Student: The target is a DUF5133 domain-containing protein from Streptomyces: MITPHTQVLRVLLARYAEACARLLEHDTAASRGFLRDTAHTLCVVTGTCGIKDALATADRLLATVATEQSDAAVRPDGASRDQAGQTLAV

The starting binder is a nanobody, numbered sequentially: QVQLVESGGGLVQPGGSLRLSCVDSRSLSSGYISNWYRQAPGKERELVAALIIGGVAYYADSVKGRFTISRDNAKNTVYLQMRDLKPEDTAVYYCNLIDPVTVKAGPWGQGTQVTVSS

Structure prediction before any mutation:
């Protein structure tokens, strides 16, 4: 059964968190670009027009899935080197 | 007035564990990104871990699998659980909170020293 892109949301949220945190440390053209691109992708995937609404929408979607399945995040960095072929709990 | 206070550092042998704490004297916003950074002597401050909504975390490759970031909202505390510590983890560790909409954070705290001596 297809979930509403929960794994994609987790990967993008991890990248967004990284982008914000890196900008705080090194405010460069590269870090600004990384932040802008990640924020844009989150908006596209969530169908929203701005990062505030994108984050709120992502939060609701993840909360709905967590209520139904209670899955824990497996790889916070979103690595595609798949563990055991599925989301790794704990 | 609004301050982040890091604690839990210390001297530990390689392979050991420590849990760092970061307390916000006012309160933590559940919507803020909670972050840990570290700075070793002679190096620039580097991102270690970041925790955002949905329990989603980012970890630097150098600490992945060994460190776990978490938050206890009842205690207004962000934790960094460090396991399998190595000499290269020696640094002053800092936490910070970032408003993910404005990408702004408060001032840095004093940090907490972690020393892993071989």
């Amino acid at each position: 059964m297809i979930t509403p892109h929960t794994q994609v949301l987790r990967v993008l949220l991890a990248r967004y968190a990284e982008a914000c945190a890196r900008l705080l440390e090194h405010d460069t053209a590269a870090s600004r670009g990384f932040l802008r691109d990640t924020a844009h992708t989150l908006c596209v995937v969530t169908g929203t027009c701005g990062i505030k609404d994108a984050l709120a929408t992502a939060d609701r979607l993840l909360a709905t899935v967590a209520t139904e399945q209670s899955d824990a995040a497996v790889r916070p960095d979103g690595a595609s080197r798949d563990q055991a072929g599925q989301t790794l709990a704990v | 007035q609004v301050q982040l206070v890091e604690s839990g550092g210390g001297l530990v042998q390689p392979g050991g564990s420590l849990r760092l704490s970061c307390v916000d004297s006012r309160s933590l916003s559940s919507g803020y990104i909670s972050n840990w950074y570290r700075q070793a002597p002679g190096k620039e401050r580097e991102l270690v871990a970041a925790l955002i909504i949905g329990g989603v975390a980012y970890y630097a490759d150098s600490v992945k699998g060994r460190f776990t970031i978490s938050r206890d909202n009842a205690k207004n505390t962000v934790y960094l659980q460090m396991r399998d510590l190595k000499p290269e983890d020696t640094a002053v560790y800092y936490c910070n909170l970032i408003d993910p909409v404005t990408v702004k954070a408060g001032p840095w705290g004093q940090g907490t020293q972690v020393t892993v001596s071989s």

All structures and binding effects here are model predictions, not measurements.

The first variant combines Ile52→Leu, Pro100→Leu and Ala105→Leu. On the target, the isoleucine touches Leu13 and Ala17, the proline Tyr16 and Leu55, and the alanine Leu24. Are these edits expected to increase affinity?

Tutor: No, a large decrease is expected. The leucines keep those contacts, but the binder shifts, and its Tyr37 loses both a hydrogen bond to the target's Ala21 backbone and contact with Leu24. No single edit can be blamed.

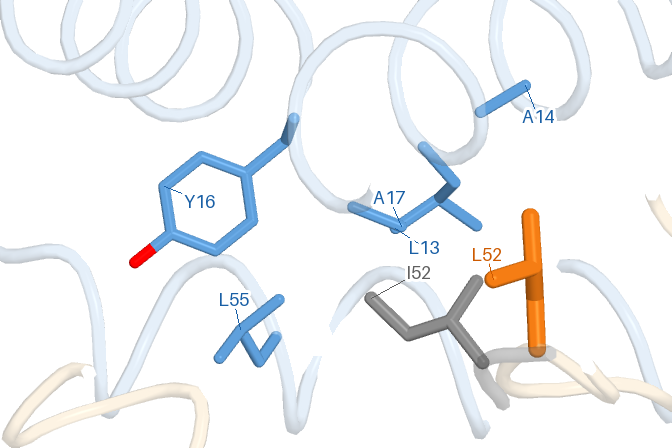
Ile52→Leu, with the old side chain gray, the new one orange, and target residues including Leu13, Ala14 and Ala17 blue. Dashes in these pictures mark polar contacts in a single prediction; the description keeps to bonds found in a majority of the models.

Student: Binder Val56, in CDR2, rests against target Arg10, Leu13 and Ala14. Does Val56→Asp leave binding unchanged?

Tutor: No, predicted binding goes up, making this the running best. Binder Asp56 lies against target Arg10, their backbones hydrogen-bond, and the binder's Gly54 backbone also bonds to that arginine. An acidic side chain probably suits this positive neighbour, although no salt bridge appears.

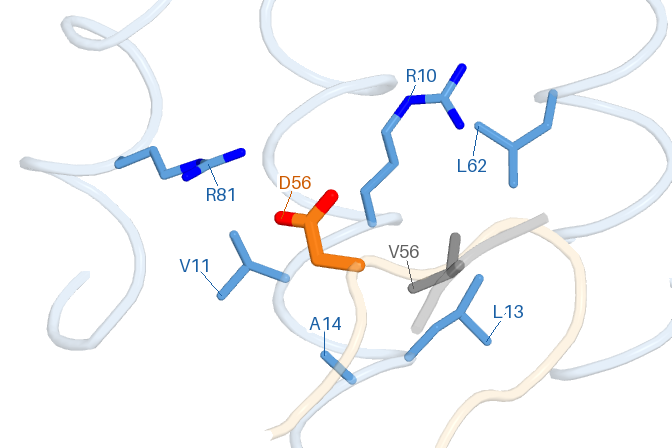
Val56→Asp beside target Arg10, Leu13 and Ala14.

Student: Gly54→Gln changes that glycine next to target Arg10. True or false: this variant and the running best bind about equally?

Tutor: False; it is predicted to bind worse. The glutamine hydrogen-bonds to target Asp59 and touches Leu62, but the bond to Arg10 disappears. A long side chain may fit this part of the loop poorly.

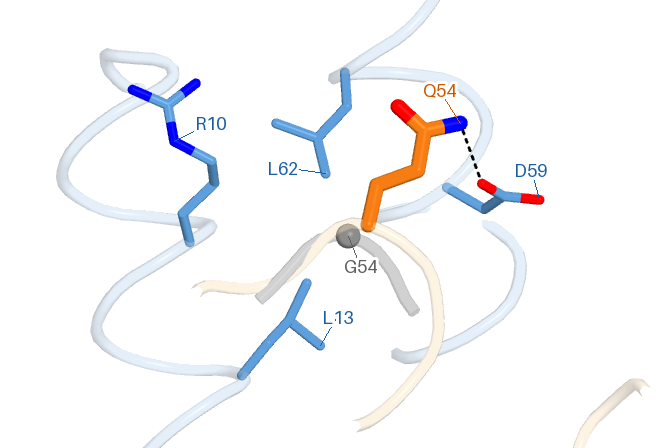
Gly54→Gln with target Arg10, Asp59 and Leu62.

Student: Binder Asn96, in CDR3, contacts target Leu24. Does the Asn96→His variant gain or lose affinity?

Tutor: It loses predicted affinity. Histidine finds no stable contact, and binder Tyr37 and Ala105 both let go of target Leu24. The ring may be too bulky for the cluster around that leucine.

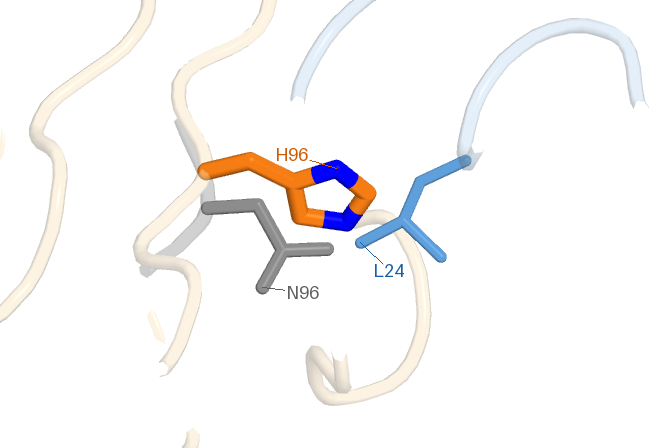
Asn96→His near target Leu24.

Student: Binder Asn35, in CDR1, only grazes target Ala21. Is Asn35→Thr predicted to strengthen or weaken binding?

Tutor: It is predicted to strengthen it, and the edit joins Asp56 in the running best. Threonine also just grazes the alanine, while binder Val103 picks up target Leu23. These contacts don't clearly explain the gain.

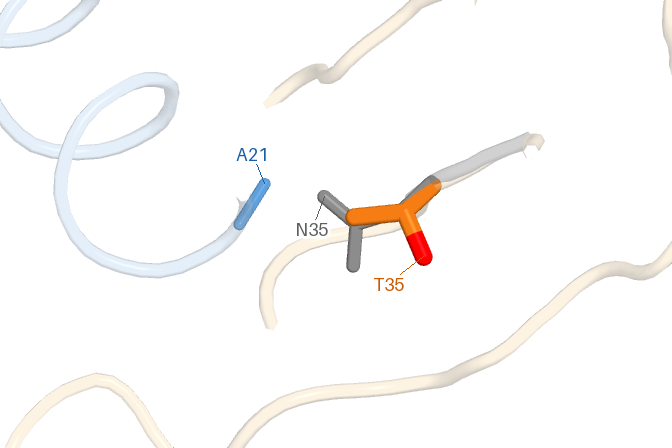
Asn35→Thr near target Ala21.

Student: Binder Ile98, in CDR3, sits against target Cys20, Ala21 and Leu24. Is Ile98→Ser expected to increase affinity?

Tutor: No, a large decrease is expected. Serine hardly reaches target Leu24, and binder Tyr37, Asn96 and Trp108 lose that leucine too. A small polar side chain probably leaves a hole in the hydrophobic centre of the interface.

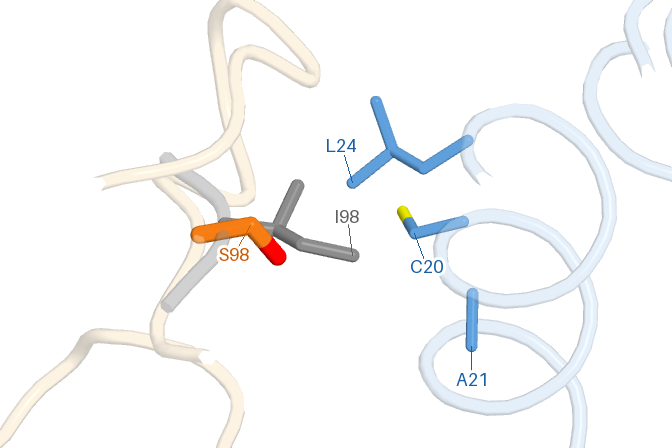
Ile98→Ser with target Cys20, Ala21 and Leu24.

Student: Binder Tyr58, in CDR2, touches target Glu18 and hydrogen-bonds to Arg22. Does Tyr58→Lys leave binding unchanged?

Tutor: Yes, predicted binding is about the same, so tyrosine stays. Lysine lies along target Ala14, Arg15 and Glu18, while binder Leu47 reaches target Arg22, perhaps offsetting the lost hydrogen bond.

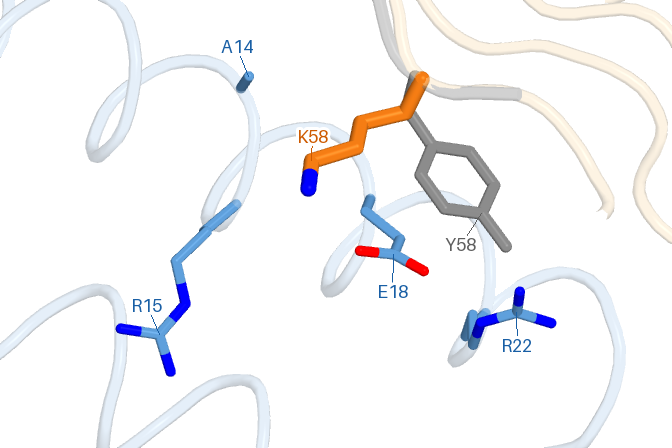
Tyr58→Lys among target Ala14, Arg15, Glu18 and Arg22.

Student: Next come Asp56→Val, Pro100→Lys and Val101→Tyr together. On the target, the aspartate now hydrogen-bonds to Gln7 as well as Arg10, the proline meets Tyr16 and Leu55, and the old valine touches Lys52. True or false: this variant binds about as well as the running best?

Tutor: False; it is modelled to bind worse. Binder Val56 regains target Leu13 and Ala14 but gives up both hydrogen bonds. The lysine keeps proline's contacts, and the tyrosine adds target Leu55. Undoing the earlier gain at 56 plausibly contributes, though this variant doesn't isolate it.

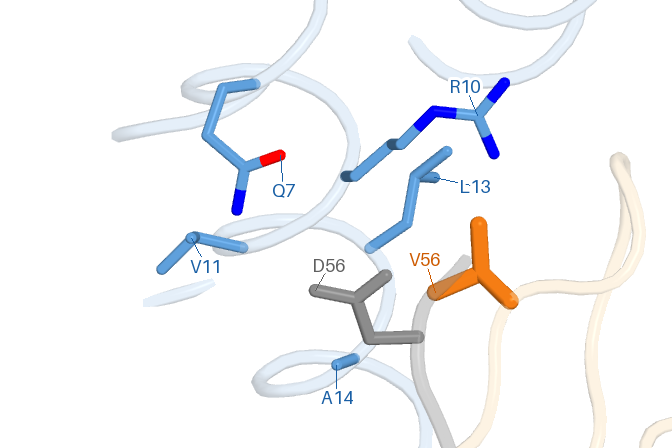
Asp56→Val with target Gln7, Arg10, Leu13 and Ala14.

Student: In the running best, binder Gly54 now only brushes target Arg10, Leu13 and Leu62. Does the Gly54→Thr variant gain or lose affinity?

Tutor: Neither; predicted affinity is conserved, and glycine stays. Threonine hydrogen-bonds to target Asp59, while binder Ile52 loses target Leu13. It may be easier to accommodate than the longer glutamine, but neither turns that bond into a net gain.

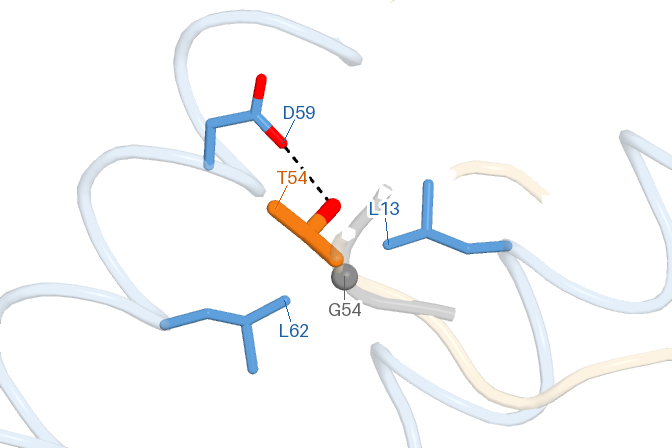
Gly54→Thr beside target Leu13, Asp59 and Leu62.

Student: Take Asp56→Leu, Pro100→Ile and Ala105→Phe, whose old residues meet target Gln7 and Arg10, Tyr16 and Leu55, and Leu24, respectively. Is this variant predicted to strengthen or weaken binding?

Tutor: It is predicted to weaken it greatly. The binder cannot be placed reliably, so there are no new contacts to interpret. Losing the acid or crowding target Leu24 could matter, but both are guesses.

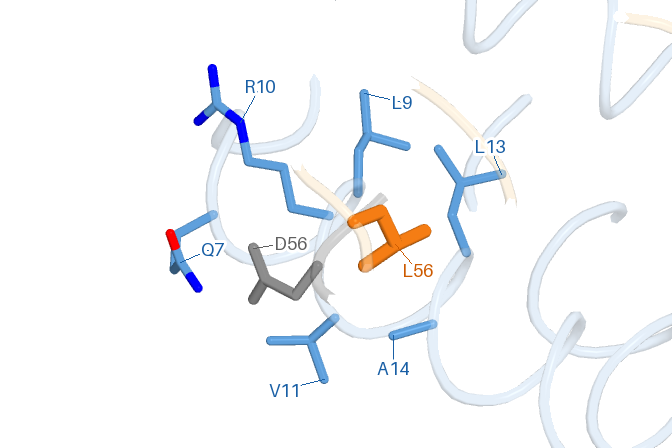
Asp56→Leu, with the variant laid onto the earlier design's pose, near target Gln7, Arg10 and Leu13.

Student: Back at binder Asn96, which touches target Leu24, is Asn96→Phe expected to increase affinity?

Tutor: No, a decrease is expected. Phenylalanine makes no lasting contact, and binder Tyr37, Ala105 and Trp108 all lose target Leu24. As with histidine, a ring seems to disrupt this cluster, even a hydrophobic one.

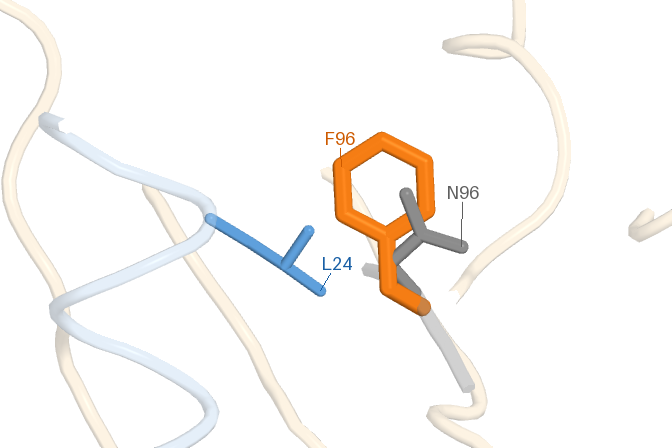
Asn96→Phe near target Leu24.

Student: Binder Val101, in CDR3, leans on target Lys52. Does Val101→Ile leave binding unchanged?

Tutor: Yes, computed binding is essentially unchanged, and valine stays. Isoleucine touches the same lysine, so its extra carbon apparently adds little.

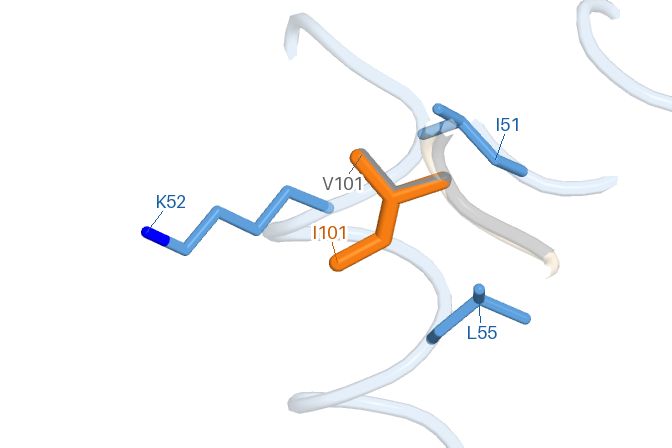
Val101→Ile with target Ile51, Lys52 and Leu55.

Student: Tyr58→Arg replaces the tyrosine contacting target Glu18 and Arg22. True or false: this variant and the running best bind about equally?

Tutor: True, by prediction, so the edit is not kept. Arginine forms a salt bridge with target Glu18 and touches Ala14, but the hydrogen bond to Arg22 goes, along with some packing elsewhere. Gains and losses probably cancel.

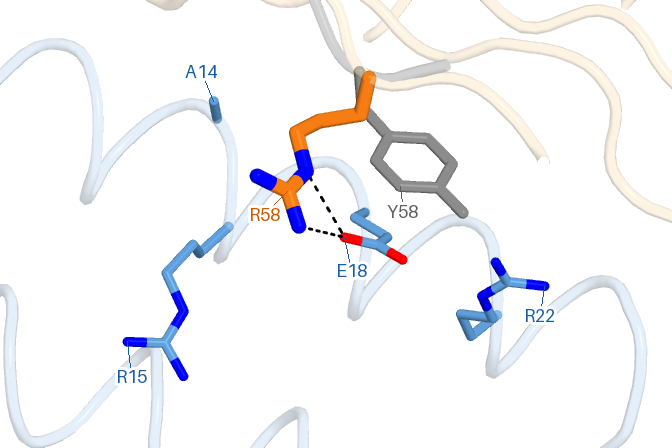
Tyr58→Arg among target Ala14, Arg15, Glu18 and Arg22.

Student: Binder Thr35 makes only glancing contact with target Ala21. Does the Thr35→Lys variant gain or lose affinity?

Tutor: It loses a great deal of predicted affinity. Lysine scarcely meets target Ala21 and Leu24, yet the binder shifts and its Tyr37 loses hold of both. There is probably no room for a long, charged side chain beside this hydrophobic patch.

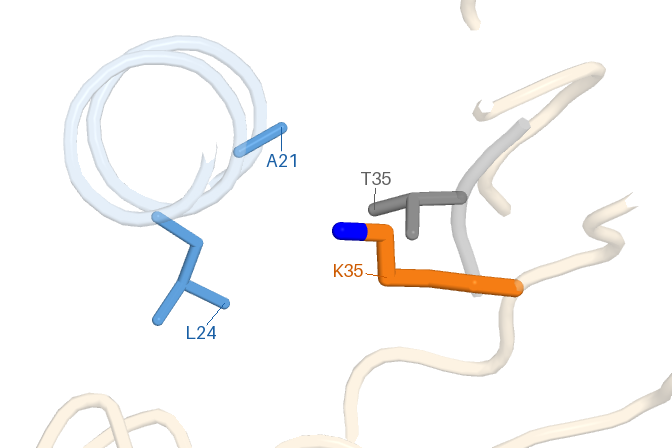
Thr35→Lys near target Ala21 and Leu24.

Student: Consider Asp56→Glu, Pro100→Arg and Ala105→Pro. On the target, the aspartate bonds to Gln7 and Arg10, the old proline meets Tyr16 and Leu55, and the alanine touches Leu24. Is this variant predicted to strengthen or weaken binding?

Tutor: It is predicted to strengthen it, and becomes the running best. Binder Arg100 keeps its backbone hydrogen bond to target Tyr16 and its contact with Leu55, and adds a salt bridge to Asp59. The glutamate holds target Arg10, though not Gln7, and the new proline rests on Leu24. The salt bridge may help, as may proline's rigidity at 105, but the edits' contributions cannot be separated.

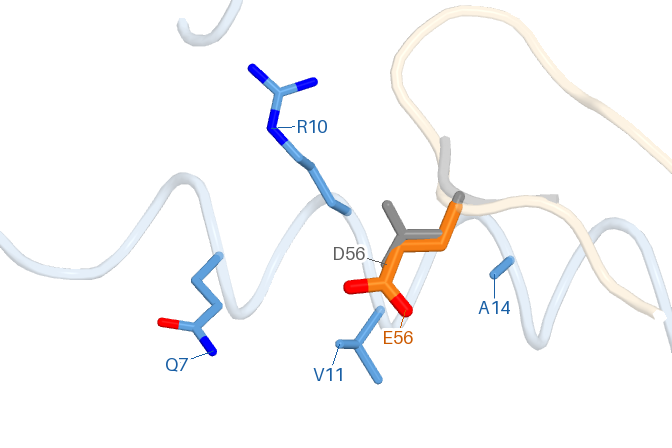
Asp56→Glu with target Gln7, Arg10, Val11 and Ala14.

Student: Binder Tyr58 still contacts target Glu18 and Arg22. On this running best, is Tyr58→Arg expected to increase affinity?

Tutor: No, little change is expected, and tyrosine stays. The salt bridge to target Glu18 forms again, but the arginine sits near the target's like-charged Arg15, and hydrogen bonds to target Arg22, Arg10 and His26 are lost. It looks like another even trade.

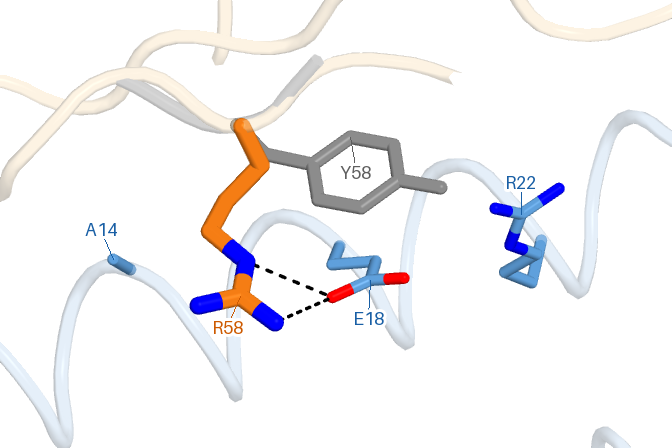
Tyr58→Arg beside target Ala14, Glu18 and Arg22.

Student: Which design is best overall?

Tutor: The one carrying Asn35→Thr, Val56→Glu, Pro100→Arg and Ala105→Pro. Its interface is modelled confidently, and it is predicted to bind far better than the start: QVQLVESGGGLVQPGGSLRLSCVDSRSLSSGYISTWYRQAPGKERELVAALIIGGEAYYADSVKGRFTISRDNAKNTVYLQMRDLKPEDTAVYYCNLIDRVTVKPGPWGQGTQVTVSS

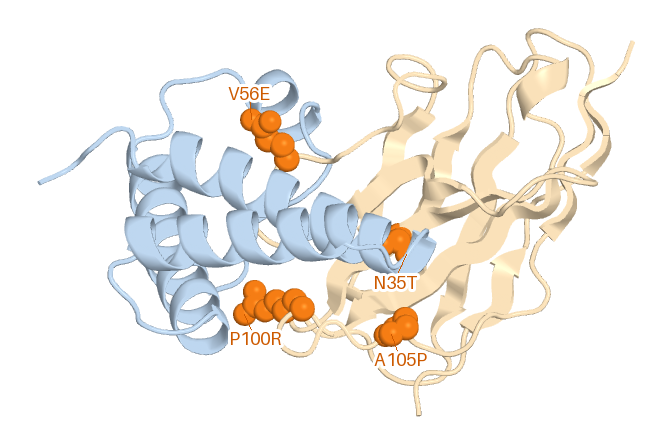
The whole final complex, with the target pale blue, the binder pale orange and side chains that differ from the start as orange spheres.

Student: What does this target want from a binder?

Tutor: The predictions favor snug cover of the target's helical patch at Ala17, Cys20, Ala21 and Leu24. On the binder, that means hydrophobic Ile98, with Tyr37 both packing and hydrogen-bonding, and Asn96, Pro105 and Trp108 gathered around the target's leucine. Binder Ile33, Ala50 and Ile52 continue the nonpolar surface, and compact threonine suits position 35.

Around that patch, they favor complementary charge: an acid at binder position 56 near target Arg10 and, on the evidence of a combined variant, arginine at 100 facing target Asp59. Binder position 58 accepts tyrosine, lysine or arginine, 101 accepts valine or isoleucine, and 54 accepts glycine or threonine.

They disfavor serine at binder position 98, rings at 96, lysine at 35 and glutamine at 54. Both variants with a bulky residue at 105 also fare far worse, though each carries other edits. The recurring warning sign for weaker predicted binding is binder Tyr37 losing contact with target Leu24.